# Nanobody substitutions against a response regulator receiver domain protein

The target was a response regulator receiver domain protein from Planctomycetes bacterium Pan216.

Target sequence: MSHWILVVDHQPRSRHLLREELERDFHVVAPESGRAARRLLEDMIFDLAIIDMRLPDVNVPEWLDDIGDHTAFFALADEGELVSASHILLDALHYGAERVFEKNVPAHYILDSVRAYFESDCFADRQACRKVPMRFVQKHAACV

Starting nanobody (both chains numbered sequentially): EVQLVESGGGLVQAGGSLRLSCVASGITYELYAMAWYRQPPGNERDWVATIVDPNTRYADSVKGRFTVSRDNAKNTLYLQMNSLEPEDTATYYCWDIERDIWGQGTLVTVSS

All structures and outcomes below were predicted by computation, and none was measured in the laboratory.

## CDR1 and CDR2 near target V29 and W4

Trial 1, A33->F in the binder's CDR1, was predicted to be damaging. The alanine had only grazed target V29, and with phenylalanine no reliable binding arrangement emerged. There may have been too little room for a ring.

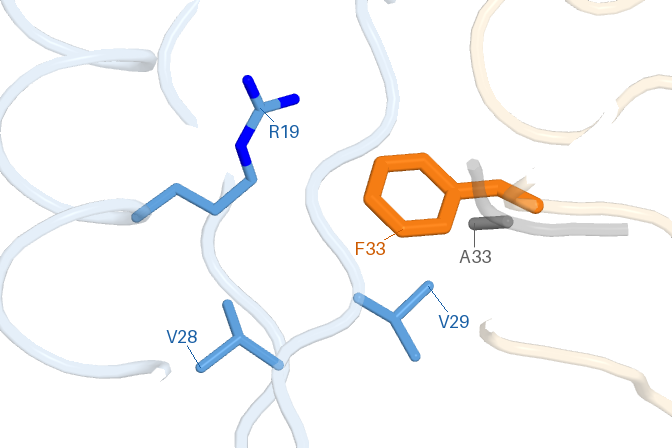
Binder A33->F near target R19, V28 and V29, with the old side chain in gray, the new one in orange and target residues in blue. Only one of the repeated predictions is pictured each time, with dashes for its possible hydrogen bonds; a bond that most other predictions lack is treated as absent in the text.

In trial 2, R57->D in CDR2 was predicted to be damaging. The arginine had rested against target W4 and hydrogen-bonded to the backbone of target I45, whereas the aspartate variant could not be docked with confidence. A short acidic side chain probably could neither cover the tryptophan nor reach that backbone.

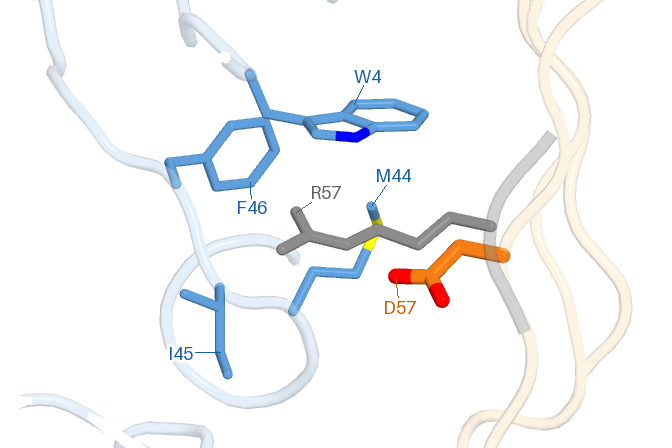
Binder R57->D near target W4, M44, I45 and F46.

## CDR2 and CDR3 across the target's strands and loops

Trial 3 combined V52->A in CDR2 with E98->D in CDR3 and was predicted to be strongly advantageous. The valine had packed against target W4, while the alanine only brushed W4, V28 and V29. D98 kept the backbone-to-backbone hydrogen bond with target E32 but lacked the glutamate's salt bridge to target R19 and its packing on A30 and P31. Binder Y32 also lost its hydrogen bond to target E23. These losses did not explain the gain, and neither substitution could be credited alone. Both entered the working design.

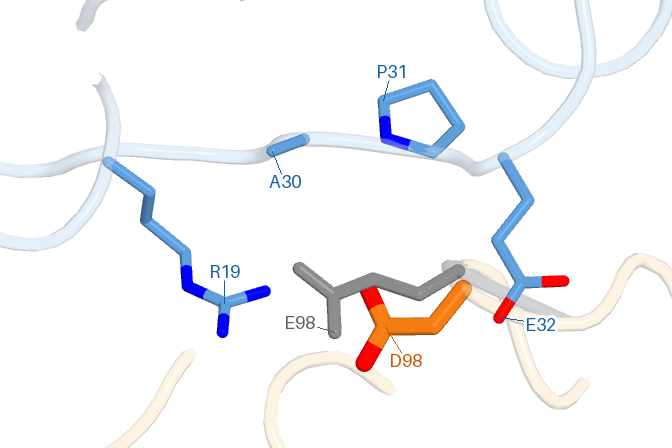
Binder E98->D near target R19, A30, P31 and E32.

The prediction for trial 4, D53->R in CDR2, was damaging. The aspartate had made no persistent contact, and the arginine merely skimmed target H27. Binder I97 gained packing on target V29 and P31, and binder D98 paired with target R19, so the contacts gave no clear reason for the decline.

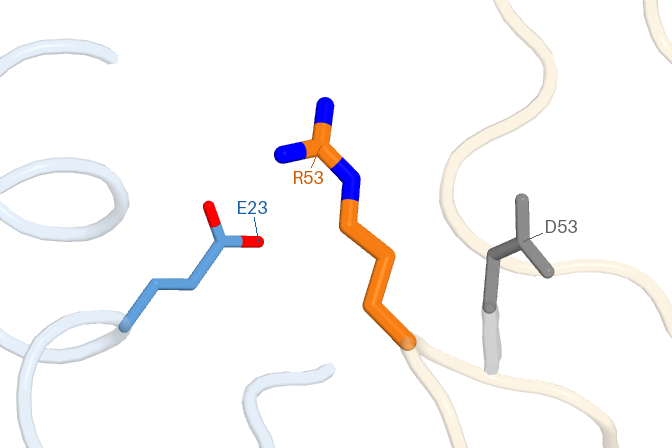
Binder D53->R near target E23.

## CDR3 beside target E32 to A36

D100->G, in trial 5, was predicted to be severely damaging. The aspartate had lain against target A36 and, in the starting design, had formed a salt bridge with target R35. Glycine left the complex without a dependable model, perhaps because it removed an acid from this basic spot and loosened the loop.

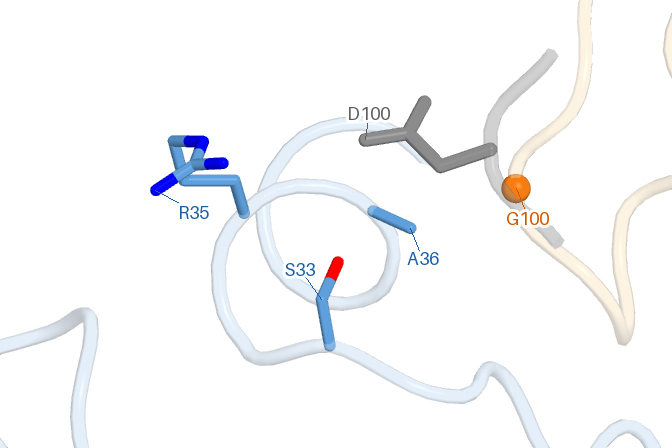
Binder D100->G near target S33, R35 and A36.

Trial 6, D98->V, was also predicted to be highly damaging. Valine preserved the backbone bond to target E32 and added packing there, while binder Y32 gained hydrogen bonds to target E23 and the V28 backbone. More contacts thus did not make a better design. A branched, nonpolar residue may have suited this charged region less well than an acid able to pair with target R19.

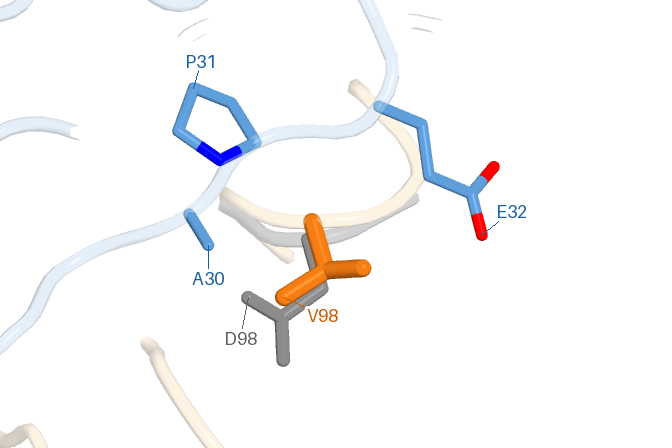
Binder D98->V near target A30, P31 and E32.

## CDR1 and CDR2 from target R19 to I45

Together, Y32->R in CDR1 and R57->K were predicted in trial 7 to be tolerated, with no appreciable change. The tyrosine had packed on target R19. Its replacement formed salt bridges with target E20 and E23 but put a positive charge beside R19, so attraction and repulsion may have offset each other. K57 retained the arginine's contacts and added target M44. Elsewhere, binder I97 and D98 gained the same contacts as in trial 4, and binder N55 lost its packing on target W4. The working design was unchanged.

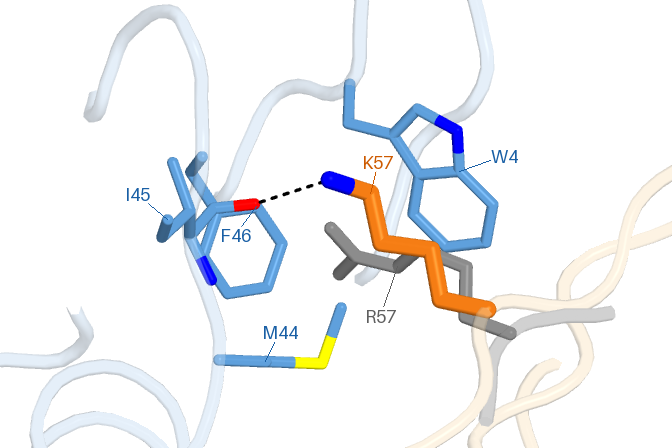
Binder R57->K near target W4, M44, I45 and F46.

Trial 8 introduced R57->I, which was predicted to be damaging. Isoleucine still touched target W4 but lost the hydrogen bond to the I45 backbone, and new contacts from binder Y32 to target E23 and V28 did not compensate. Together with the aspartate result, this suggested a preference for a long, positively charged side chain.

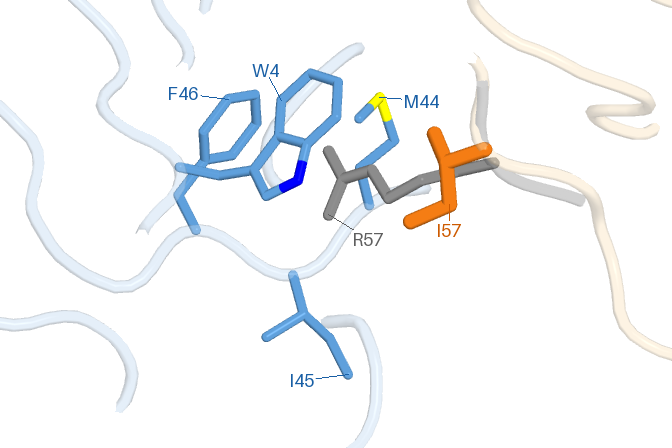
Binder R57->I near target W4, M44, I45 and F46.

In trial 9, P54->T in CDR2 was predicted to be advantageous, and it was carried forward. Neither residue touched the target consistently, so contacts did not account for the gain. Removing proline may have let the loop settle differently.

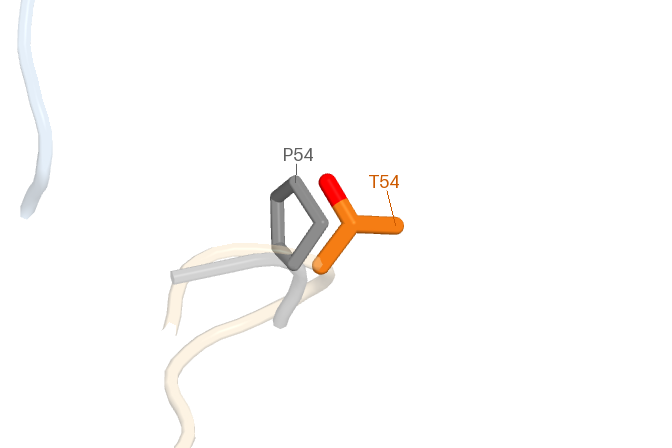
Binder P54->T, with no target residue close enough to be drawn.

R57->K on its own, in trial 10, was predicted to be advantageous and joined the working design. Lysine packed against target W4, M44 and I45, where arginine had packed only against W4. The hydrogen bond to the I45 backbone was absent from this model, as was a salt bridge from binder E44 to target R135. Lysine's flexible chain may have fitted the hydrophobic patch better while retaining the charge. The result also hinted that Y32->R had masked a benefit in trial 7, although that design still had P54.

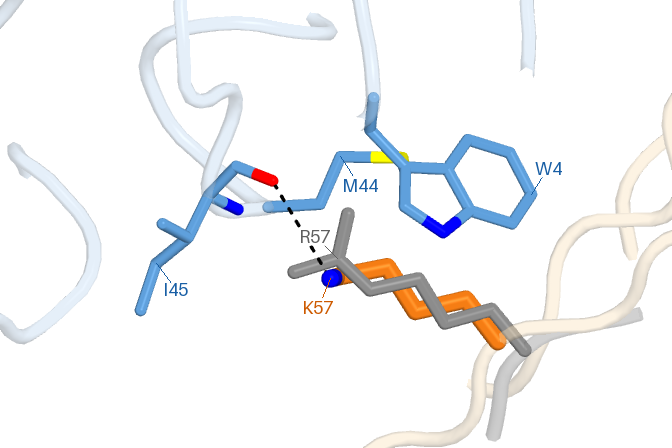
Binder R57->K near target W4, M44 and I45.

## The hydrophobic patch and its charged borders

Trial 11 paired T50->F in CDR2 with D100->L and was predicted to be severely damaging. The threonine had contacted only target M44, and phenylalanine extended this to W4, V29 and L40. Leucine lay against target R35 and A36 but gave up the aspartate's salt bridge to R35 and hydrogen bond to target S33. Binder Y32 shifted from target E23 to A30, binder D53 came close to the like-charged E23, and binder Y37 lost its packing on target R39. Losing the acid at position 100 was a plausible cause, consistent with trial 5, but crowding by the ring could not be excluded.

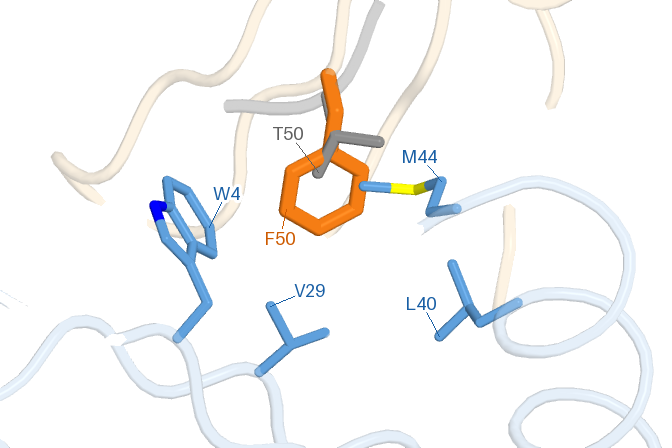
Binder T50->F near target W4, V29, L40 and M44.

For Y32->D with D98->S, in trial 12, the predicted effect was damaging. D32 formed a salt bridge with target R19, but the tyrosine's packing on R19 and E23 disappeared, along with its hydrogen bonds to E23 and the V28 backbone. Serine kept the backbone bond to target E32. Binder E44 regained target R135, while binder Y37 lost contact with target R39. The cost could have come from losing the ring, the acid at position 98, or both.

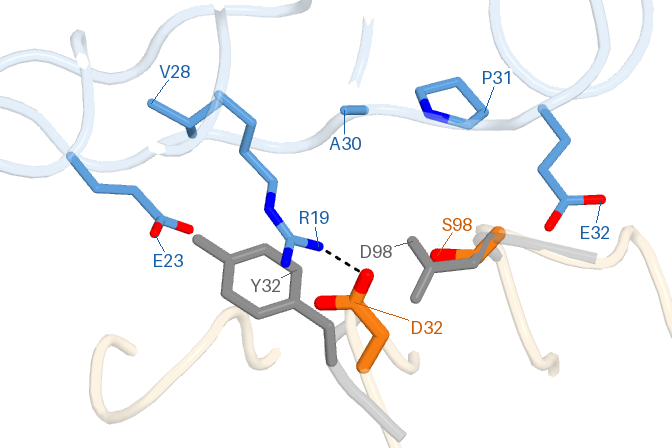
Binder D98->S and Y32->D near target R19, E23, V28, A30, P31 and E32.

Trial 13, D98->I with R99->Y, was predicted to be highly damaging. D98 had supplied the backbone bond to target E32, which binder R99 had only lightly touched, and the variant yielded no trustworthy complex. The result echoed that for valine at position 98, although the tyrosine may have contributed.

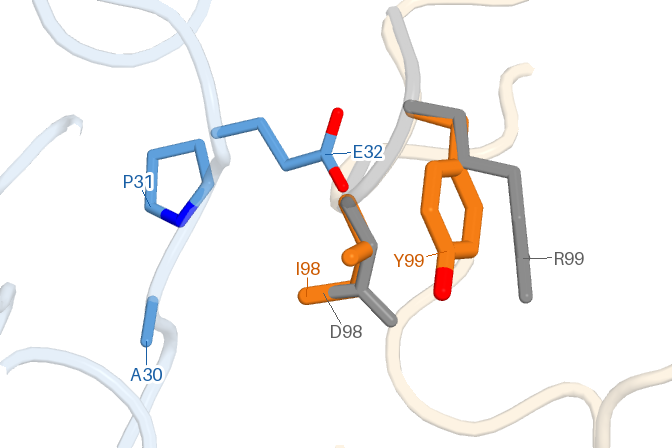
Binder D98->I and R99->Y near target A30, P31 and E32.

## CDR2 facing target E20, E23 and H27

In trial 14, D53->R was predicted to be tolerated and essentially neutral in a working design that now contained T54 and K57. Unlike the aspartate, which had no lasting partner, arginine formed salt bridges with target E20 and E23, though it also approached target R19. Binder A33 gained packing on target V29 and binder D98 paired with R19, while binder Y32 lost E23 and binder D46 lost target R135. Gains and losses may have balanced, and the substitution was not kept.

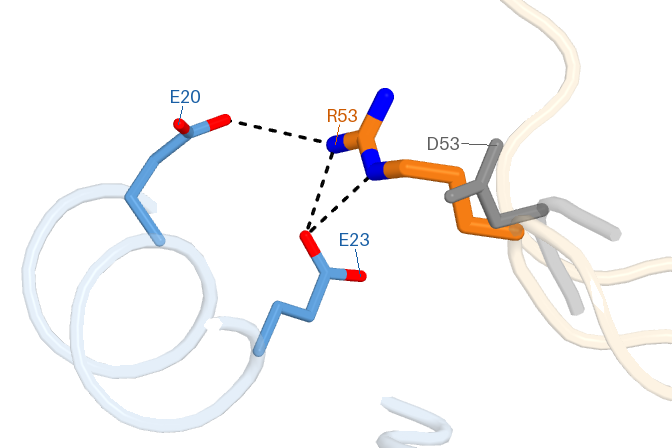
Binder D53->R near target E20 and E23.

Trial 15 combined D53->R with N55->G and was predicted to be advantageous. R53 again bridged to target E20 and E23, now without the close approach to R19. The asparagine had packed on target W4 and H27 and hydrogen-bonded to H27, whereas glycine hardly touched either. Instead, binder T54 bonded to H27 through both backbone and side chain, and binder D98 paired with target R19. Comparison with trial 14 showed that glycine helped in the presence of R53, possibly by letting the loop turn more favorably. Both substitutions were retained.

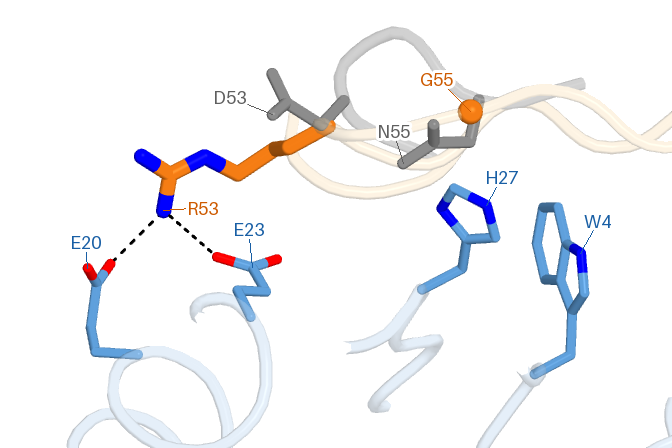
Binder N55->G and D53->R near target W4, E20, E23 and H27.

## The resulting interface

The best design came from trial 15 and carried V52->A, D53->R, P54->T, N55->G, R57->K and E98->D. It was predicted to be far better than the starting nanobody, with a confidently modelled interface.

Final sequence: EVQLVESGGGLVQAGGSLRLSCVASGITYELYAMAWYRQPPGNERDWVATIARTGTKYADSVKGRFTVSRDNAKNTLYLQMNSLEPEDTATYYCWDIDRDIWGQGTLVTVSS

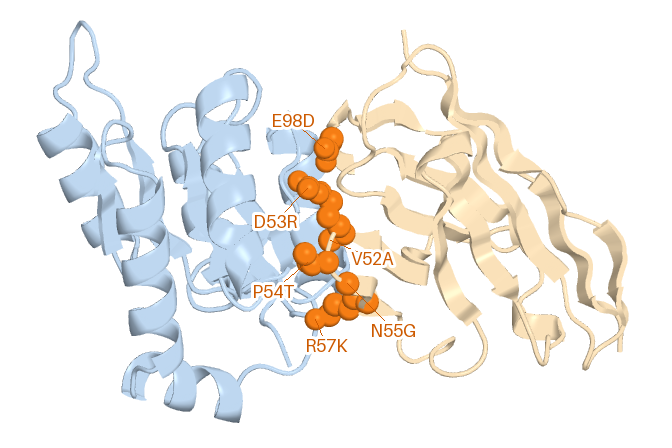
The whole final complex, with the target in pale blue, the binder in pale orange and side chains that differ from the start as orange spheres.

The predictions favored a binder that covered the target's hydrophobic patch and matched the charges around it. Binder W95 and I97 covered target A36, R39, L40, V29 and P31, while binder Y37, W47 and W102 lay along target R39, D43 and M44. None of these five was varied. Target W4 and M44 were met by binder A52, T50 and K57, and lysine was the preferred residue tried at position 57.

At the borders, the models favored aspartate at binder positions 98 and 100, facing target R19 and R35, with the backbone of position 98 bonded to target E32. Binder Y32 remained against R19. Arginine at position 53 complemented target E20 and E23, but improved the design only alongside T54 and G55.

The predictions argued against a bulky ring at binder position 33, aspartate or isoleucine at 57, and loss of the acid at 98 or 100. Extra nonpolar contacts were not predicted to help in designs that gave up either acid.